The target is a bacterial MoaD/ThiS family protein.

Target sequence: MNVKIKLFQDYKQYHDTPEYELELPAGTTAGEIVRQLGIKGPELAYLILILKGKRVYEEYVLQDGDELVFAAPIGGG

Starting antibody Fv, with each chain numbered sequentially: VH: EVQLVQSGAEVKKPGSSVKVSCKASGYISTIDTIHWVRQAPGQGLEWIGYIDLDNGYTKYAQKFQGRVTLTSDKSTSTAYMELSSLRSEDTAVYYCARFSFGIFGMDVWGQGTTVTVSS VL: DIQMTQSPSSLSASVGDRVTITCRASEHTYGYVSWYQQKPGKVPKLLIYNTKKLAEGVPSRFSGSGSGTDFTLTISSLQPEDVATYYCQHSYYGLHTFGQGTRLEIK

The two are predicted to dock like this:
Amino acid sequence: MNVKIKLFQDYKQYHDTPEYELELPAGTTAGEIVRQLGIKGPELAYLILILKGKRVYEEYVLQDGDELVFAAPIGGG
Amino acid sequence: EVQLVQSGAEVKKPGSSVKVSCKASGYISTIDTIHWVRQAPGQGLEWIGYIDLDNGYTKYAQKFQGRVTLTSDKSTSTAYMELSSLRSEDTAVYYCARFSFGIFGMDVWGQGTTVTVSS
Amino acid sequence: DIQMTQSPSSLSASVGDRVTITCRASEHTYGYVSWYQQKPGKVPKLLIYNTKKLAEGVPSRFSGSGSGTDFTLTISSLQPEDVATYYCQHSYYGLHTFGQGTRLEIK
């Protein structure tokens, strides 16, 4: 299946481009993408995963054509 | 502007369950969560878990897994905490609180609900 | 799981004193610490968030600092209305832990 990844703010540091596509096995979760990118440190504390304008959590099973957004709240520290 | 109003005090027998409500008024961001925290008499604050009112996602402190259930009713902006198999050490004031991701803290607290477990 | 241990458990100080309360994590962490004030008979109130930022309406005599394992709350000049129990809370990736609290009294 194919998903699009969009990295905002501090999360841009984890990939060469702020938007890119991945071909993934069926059953891949959003949390597995967080781990593949190697996101750690303080910015993991306030990470918000967004799909279709709504927050999702690491257990969400990705679907073909999903756009998964990595963002932080305004004023994060 | 945001207020959290909790249900009234409860007196329960050991082995029973209690369900506490927390109604939110005012605007709560879709990324914010409602947390539950308890305080036994003369003791400190103890984090129980949280619920996302928008999608029902829950996370629990390990100590409470298996005994606590957090639920919500999005249409009434109400969160619920149910604690089962009550023991005398569950006697406490139970608070709900809004965790704001914008400031990364619990900035709005309910008034607390006293739960007394006695035979 | 991170455990947060506060020191001291209780403290008596005079008006005008500089007061420092510490909170130590059981292991190195990248998490954030918030501090709460609970006056007798009242609900907790957020004082400090993101380890060092003052919440709205909090007097400038309060400050927070720290990283890794050691975090502090400082009151630069203790006032009578600061009589309360103070709690740190560590937050990281959806997990939250309170310290056991520090009771502050006036001599």

All structures and binding effects here come from computation, not measurement.

Q: Are leucine in place of heavy Asp52, arginine in place of heavy Asp54, valine in place of light Tyr30 and glutamate in place of light Tyr93 together expected to enhance or reduce affinity?

A: They are expected to reduce it greatly, so the starting design remains the incumbent, the best so far. Heavy Asp52 hydrogen-bonds to target Tyr57, heavy Asp54 pairs with target Lys54, and light Tyr93 hydrogen-bonds to target Glu58. The variant has no reliable pose. Putting like charges beside that lysine and glutamate may contribute, but no mutation is isolated.

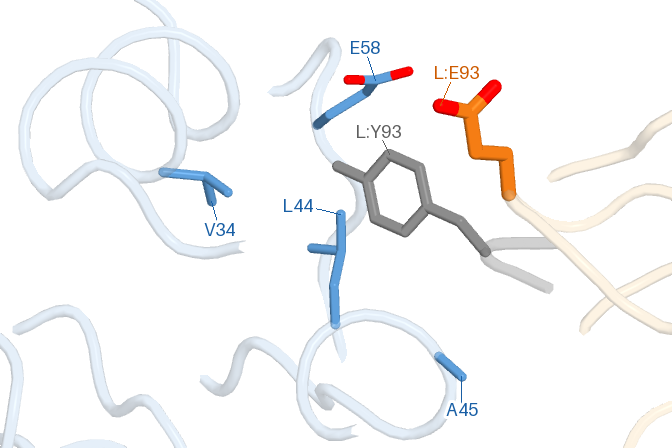
Glutamate in place of light Tyr93, overlaid on the incumbent's pose near target Leu44 and Glu58, with the old side chain gray, the new orange and target residues blue. Dashes in these pictures mark polar contacts in a single prediction; a bond that most other predictions lack is treated as absent in the text.

Q: How do valine in place of heavy Ile31, glutamine in place of heavy Tyr57, glycine in place of light Tyr30 and threonine in place of light Tyr93 change predicted affinity?

A: They probably lower it sharply. The original residues rest, respectively, on target Ile48, Tyr57 and Glu59, Gly41 and Pro42, and Leu44 and Glu58. Every replacement is smaller, and the combined loss of packing may be why no convincing complex emerges.

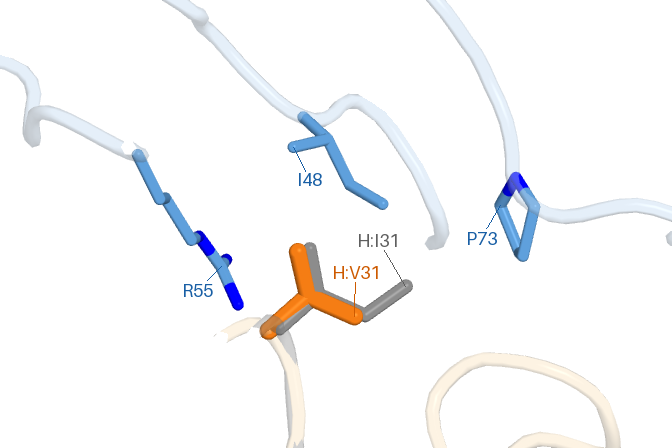
Valine in place of heavy Ile31, overlaid on the incumbent's pose near target Ile48, Arg55 and Pro73.

Q: Would you say phenylalanine in place of heavy Tyr57, lysine in place of heavy Ser100, tryptophan in place of light Tyr30 and phenylalanine in place of light Tyr32 push predicted affinity up or down?

A: Up, and all four enter the new incumbent. Heavy Phe57 gives up a hydrogen bond to target Glu59 but keeps its packing, while nearby heavy Lys59 gains a salt bridge to that glutamate. Light Phe32 still covers target Pro42, Ala45 and Tyr46, light Trp30 lies on target Gly41, and heavy Lys100 makes no lasting contact. The rings seem to matter more than the lost hydroxyls, though the credit cannot be divided.

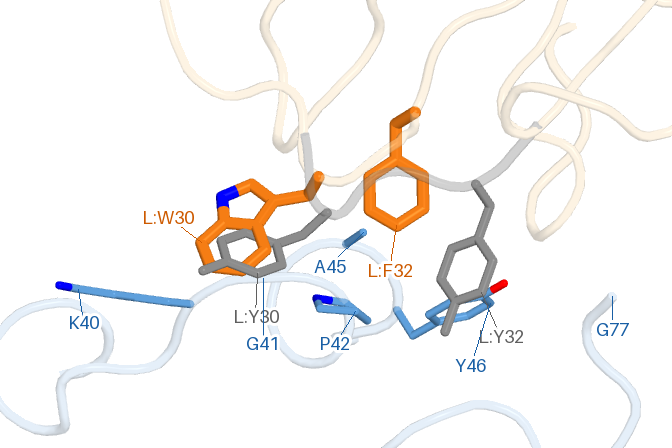
Phenylalanine in place of light Tyr32 and tryptophan in place of light Tyr30, near target Gly41, Pro42, Ala45 and Tyr46.

Q: True or false: leucine in place of light Phe32 would boost predicted affinity?

A: False; it falls steeply. This CDR-L1 ring spans Pro42, Ala45 and Tyr46 on a target helix, and with leucine the binder has no dependable placement. Leucine is also hydrophobic, so the site probably needs the broad, flat face that tyrosine and phenylalanine share.

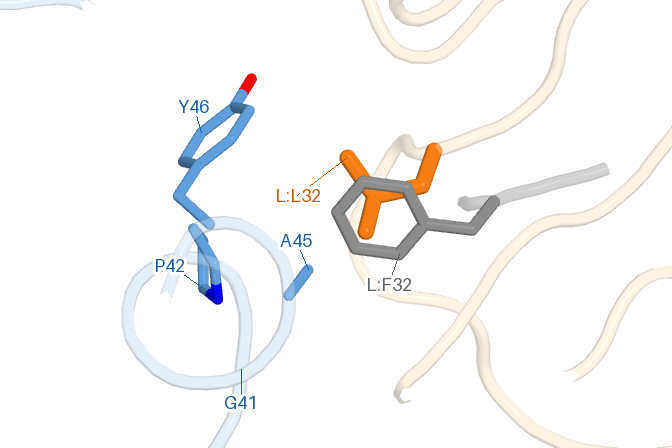
Leucine in place of light Phe32, near target Pro42, Ala45 and Tyr46.

Q: Does arginine in place of heavy Asn55 make the modelled binder stickier?

A: No, much less sticky. This CDR-H2 asparagine hydrogen-bonds to the backbone of target Arg55, and the variant cannot be placed with confidence. Arginine is probably too long to reproduce that bond, and it brings positive charge toward target Lys54 and Arg55.

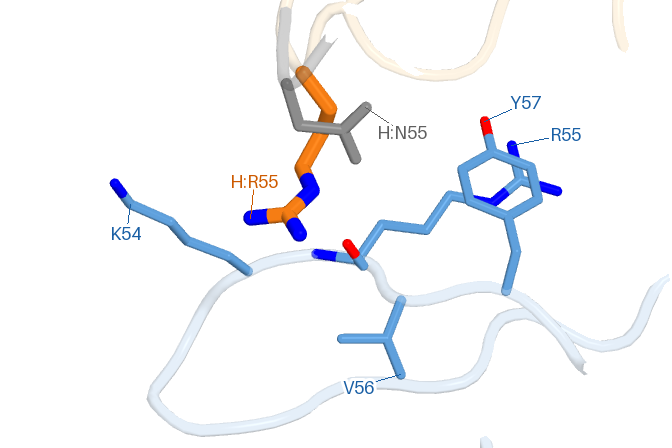
Arginine in place of heavy Asn55, near target Lys54, Arg55 and Tyr57.

Q: Can I put glutamate in place of heavy Asp52 and valine in place of light Phe32 without losing predicted binding?

A: No, binding likely drops a long way, and the pose becomes uncertain. Glutamate's extra carbon could misalign the hydrogen bond to target Tyr57, while valine offers the target helix even less surface than leucine. Either mutation could be responsible.

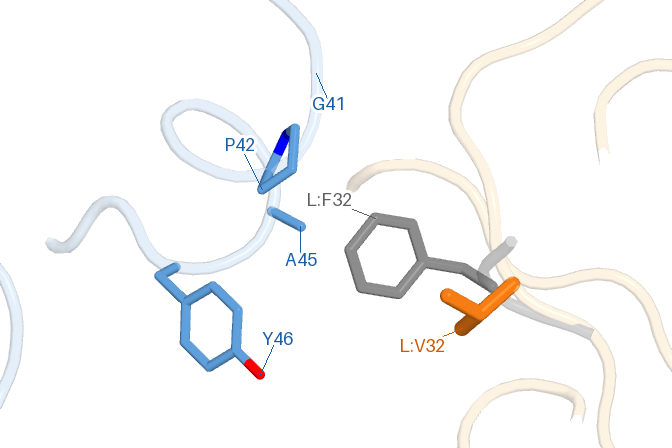
Valine in place of light Phe32, overlaid on the incumbent's pose near target Pro42, Ala45 and Tyr46.

Q: Is phenylalanine in place of light Tyr93 expected to enhance or reduce affinity?

A: It is expected to reduce it greatly, leaving no trustworthy pose. This CDR-L3 tyrosine lies against target Leu44 and Glu58, and only its hydroxyl is removed. A polar group may be needed beside the glutamate, but the starting design's hydrogen bond there is not evident in the incumbent, so that explanation is tentative.

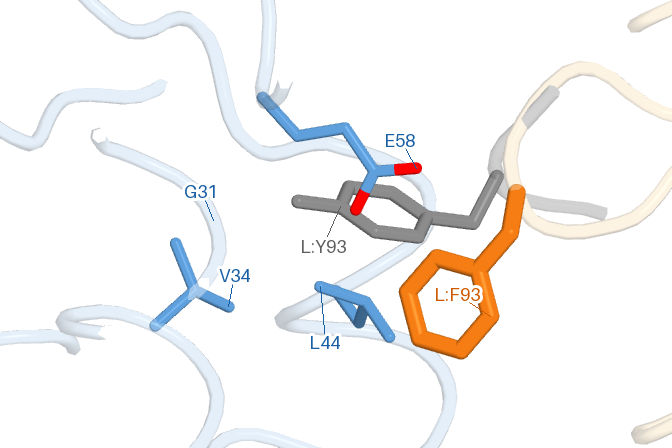
Phenylalanine in place of light Tyr93, overlaid on the incumbent's pose near target Leu44 and Glu58.

Q: How do tyrosine in place of heavy Phe57, asparagine in place of heavy Phe101, methionine in place of heavy Phe104 and tyrosine in place of light Phe32 change predicted affinity?

A: They probably lower it severely. In CDR-H3, Phe101 covers target Tyr46, Ile48 and Pro73, and Phe104 covers target Ala45 and Tyr46. No clear binding mode survives. The tyrosines merely restore starting residues, so removing two rings from this hydrophobic patch is the likelier cause.

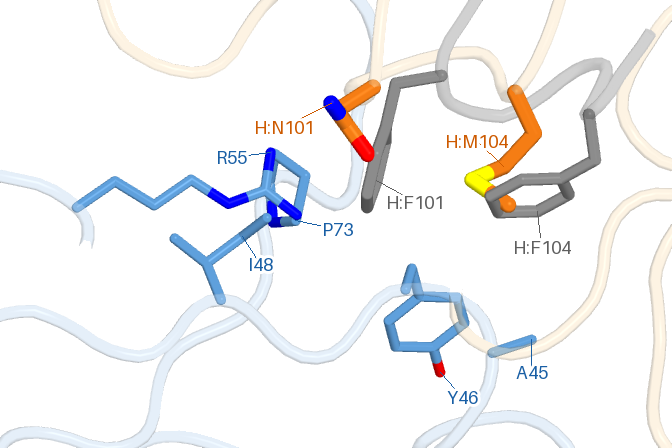
Asparagine in place of heavy Phe101 and methionine in place of heavy Phe104, near target Ala45, Tyr46, Ile48 and Pro73.

Q: In your opinion, do tryptophan in place of heavy Thr33 and threonine in place of light Trp30 push predicted affinity up or down?

A: Far down, with no credible pose. Heavy Thr33 only grazes target Tyr57, and a tryptophan might crowd that spot. Threonine at light 30 removes the ring lying over target Gly41. The trial cannot separate these effects.

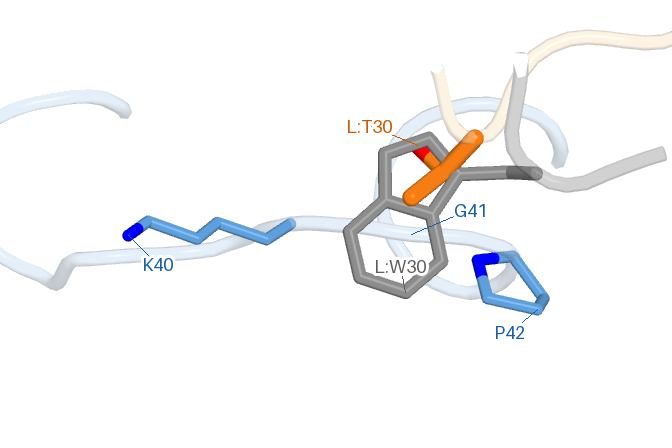
Threonine in place of light Trp30, overlaid on the incumbent's pose near target Gly41 and Pro42.

Q: True or false: arginine in place of light Tyr93 would boost predicted affinity?

A: False; it drops heavily, and the binder's position is unresolved. Arginine could in principle pair with target Glu58, but a flexible, charged chain is probably a poor substitute for a ring against target Leu44.

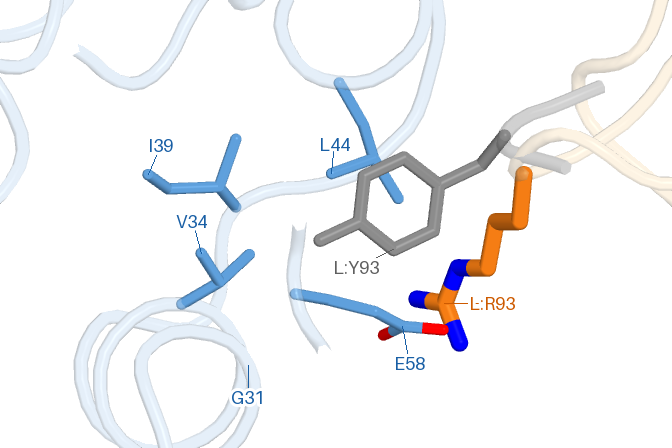
Arginine in place of light Tyr93, overlaid on the incumbent's pose near target Val34, Leu44 and Glu58.

Q: Does phenylalanine in place of heavy Tyr50 make the modelled binder stickier?

A: Yes, stickier, and the mutation joins the incumbent. Both rings sit against target Tyr57, so the contacts do not explain the gain. Perhaps the hydroxyl pays a cost for leaving water without finding a hydrogen-bond partner.

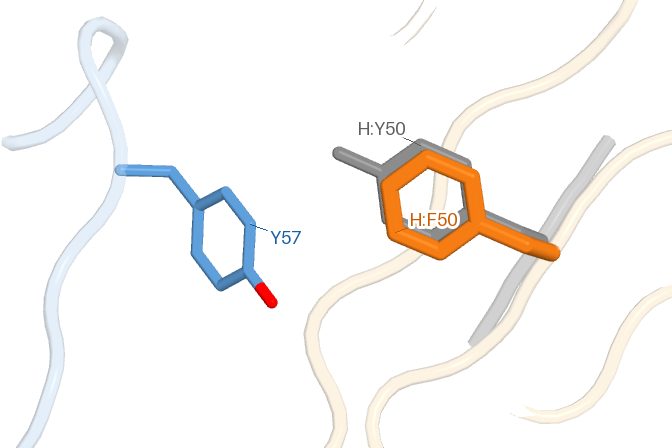
Phenylalanine in place of heavy Tyr50, beside target Tyr57.

Q: Can I put glutamate in place of heavy Phe101 without losing predicted binding?

A: No, binding likely drops substantially. Glutamate still touches target Ile48 and gains a salt bridge to target Arg55, but it loses target Tyr46 and Pro73. Light Tyr92 also stops packing against target Gly41. One charge pair apparently cannot repay the lost hydrophobic coverage.

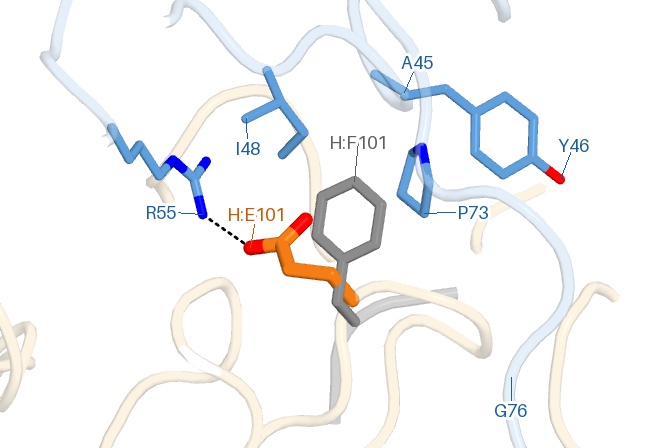
Glutamate in place of heavy Phe101, near target Tyr46, Ile48, Arg55 and Pro73.

Q: Are leucine in place of heavy Ser29 and arginine in place of light Tyr93 expected to enhance or reduce affinity?

A: They are expected to reduce it. Neither residue at heavy 29 holds a contact with the target. This time light Arg93 can be placed: it touches target Leu44 and forms a salt bridge with Glu58, but also approaches target Arg35, where repulsion may offset the benefit. Light Trp30 loses a contact that it makes with target Pro42 in this incumbent.

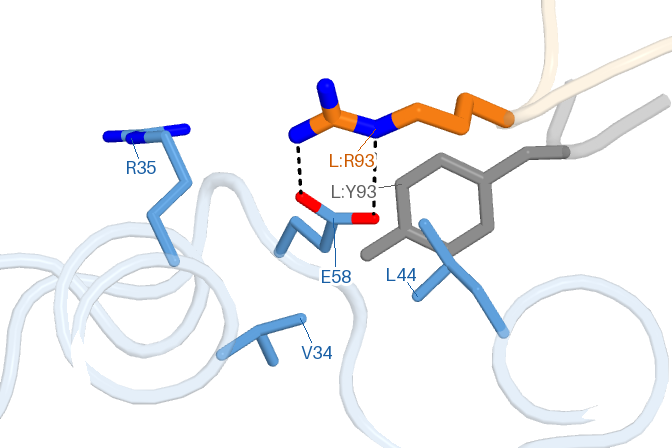
Arginine in place of light Tyr93, near target Arg35, Leu44 and Glu58.

Q: How does methionine in place of light Tyr92 change predicted affinity?

A: It probably lowers it a great deal. This CDR-L3 tyrosine hydrogen-bonds to the backbone of target Gly41 and nestles against Gly41, Leu44 and Ala45. Methionine keeps the first two packing contacts but loses Ala45 and the hydrogen bond, suggesting that hydrophobic bulk alone is insufficient.

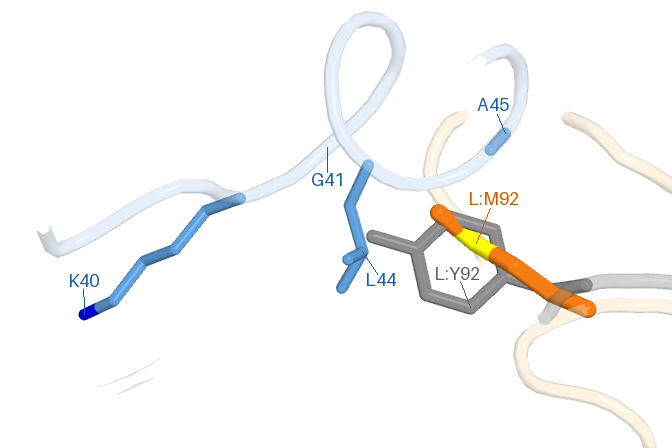
Methionine in place of light Tyr92, near target Gly41, Leu44 and Ala45.

Q: Do you think asparagine in place of heavy Asp52 pushes predicted affinity up or down?

A: Sharply down, and no pose is well supported. Asparagine nearly matches aspartate in size, so the hydrogen bond to target Tyr57 may depend on a charged acceptor. That fits the earlier variants too: leucine cannot accept the bond, and glutamate holds its charge farther out.

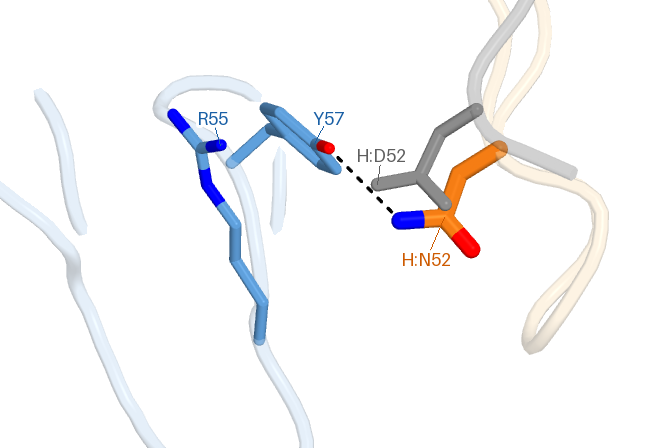
Asparagine in place of heavy Asp52, near target Arg55 and Tyr57.

Q: True or false: proline in place of heavy Thr58 and tryptophan in place of light Tyr93 would boost predicted affinity?

A: True, it goes up, and both pass into the incumbent. Light Trp93 retains target Leu44 and Glu58, reaches Val34, Leu47 and Leu49, and hydrogen-bonds to Glu58. A large ring bearing a donor plausibly suits this hydrophobic patch with an acidic edge. Heavy 58 has no stable target contact before or after, but proline could affect loop shape, so tryptophan cannot take sole credit.

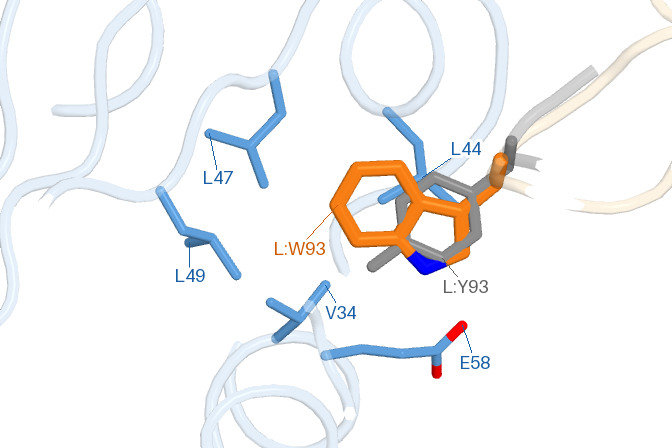
Tryptophan in place of light Tyr93, near target Val34, Leu44, Leu47, Leu49 and Glu58.

Q: Does methionine in place of heavy Phe57 make the modelled binder stickier?

A: No, far less sticky. Methionine keeps target Tyr57 but trades Glu59 for Val56. Farther away, light Trp30 loses target Pro42 and light Phe32 loses target Tyr46. A rigid ring here may help seat the whole antibody.

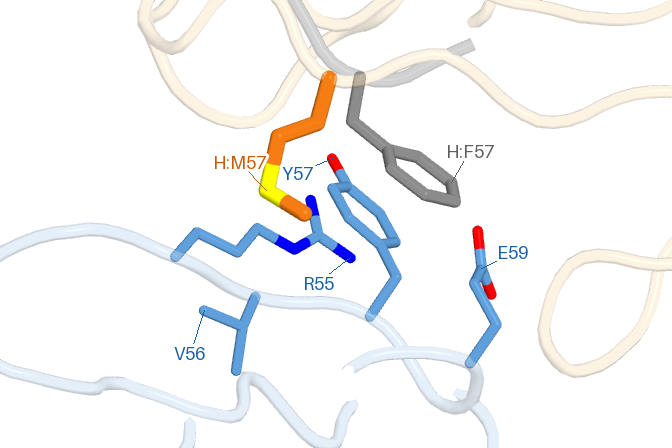
Methionine in place of heavy Phe57, near target Val56, Tyr57 and Glu59.

Q: Within the heavy chain, can I put asparagine in place of Phe50, tryptophan in place of Phe101, aspartate in place of Gly102 and valine in place of Phe104 without losing predicted binding?

A: No, binding likely falls steeply, with no secure pose. The mutations remove rings from target Tyr57 and from Ala45 and Tyr46, enlarge the ring over target Ile48, and add charge where glycine just brushes target Tyr46. Their individual effects are unknown.

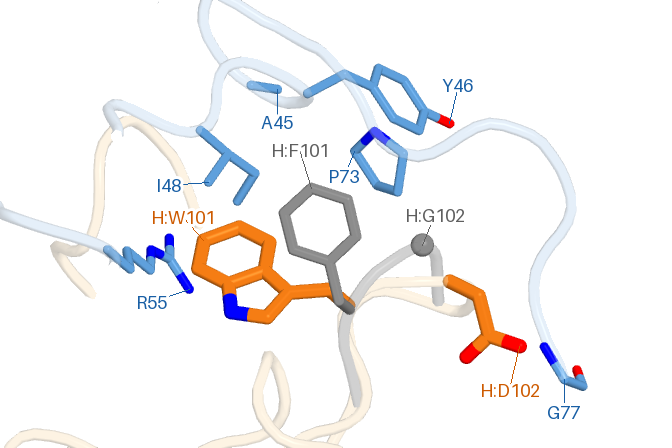
Tryptophan in place of heavy Phe101 and aspartate in place of heavy Gly102, overlaid on the incumbent's pose near target Tyr46, Ile48 and Pro73.

The best design overall carries heavy Phe50, Phe57, Pro58 and Lys100 with light Trp30, Phe32 and Trp93. It is predicted to bind far better than the start, with a confidently modelled interface.

Final sequence: VH: EVQLVQSGAEVKKPGSSVKVSCKASGYISTIDTIHWVRQAPGQGLEWIGFIDLDNGFPKYAQKFQGRVTLTSDKSTSTAYMELSSLRSEDTAVYYCARFKFGIFGMDVWGQGTTVTVSS VL: DIQMTQSPSSLSASVGDRVTITCRASEHTWGFVSWYQQKPGKVPKLLIYNTKKLAEGVPSRFSGSGSGTDFTLTISSLQPEDVATYYCQHSYWGLHTFGQGTRLEIK

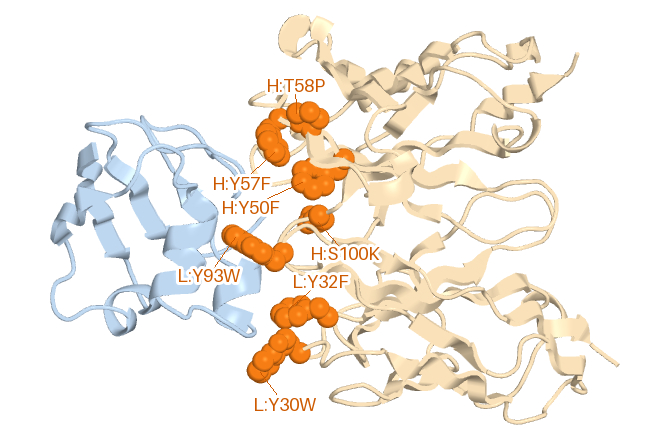
The final complex, with the target pale blue, the binder pale orange and side chains that differ from the start as orange spheres.

The predictions favor aromatic coverage of the target from Gly41 to Ile48, supplied by light Trp30 and Phe32 and heavy Phe101 and Phe104. In CDR-L3 they favor rings that also donate hydrogen bonds: light Tyr92 to the target Gly41 backbone, and light Trp93 to target Glu58 beside the leucine-rich patch.

Around target Tyr57, they favor phenylalanines at heavy 50 and 57, with short polar side chains nearby: heavy Asp52 for the tyrosine itself and heavy Asn55 for the target Arg55 backbone. Heavy Lys59 complements target Glu58 and Glu59.

They disfavor replacing interface rings with aliphatic chains, trading packing for a salt bridge, and assuming that a similar side chain will do. Removing a tyrosine hydroxyl is predicted to help at heavy 50 but to cost heavily at light 93, so each position has to be judged by the target surface it faces.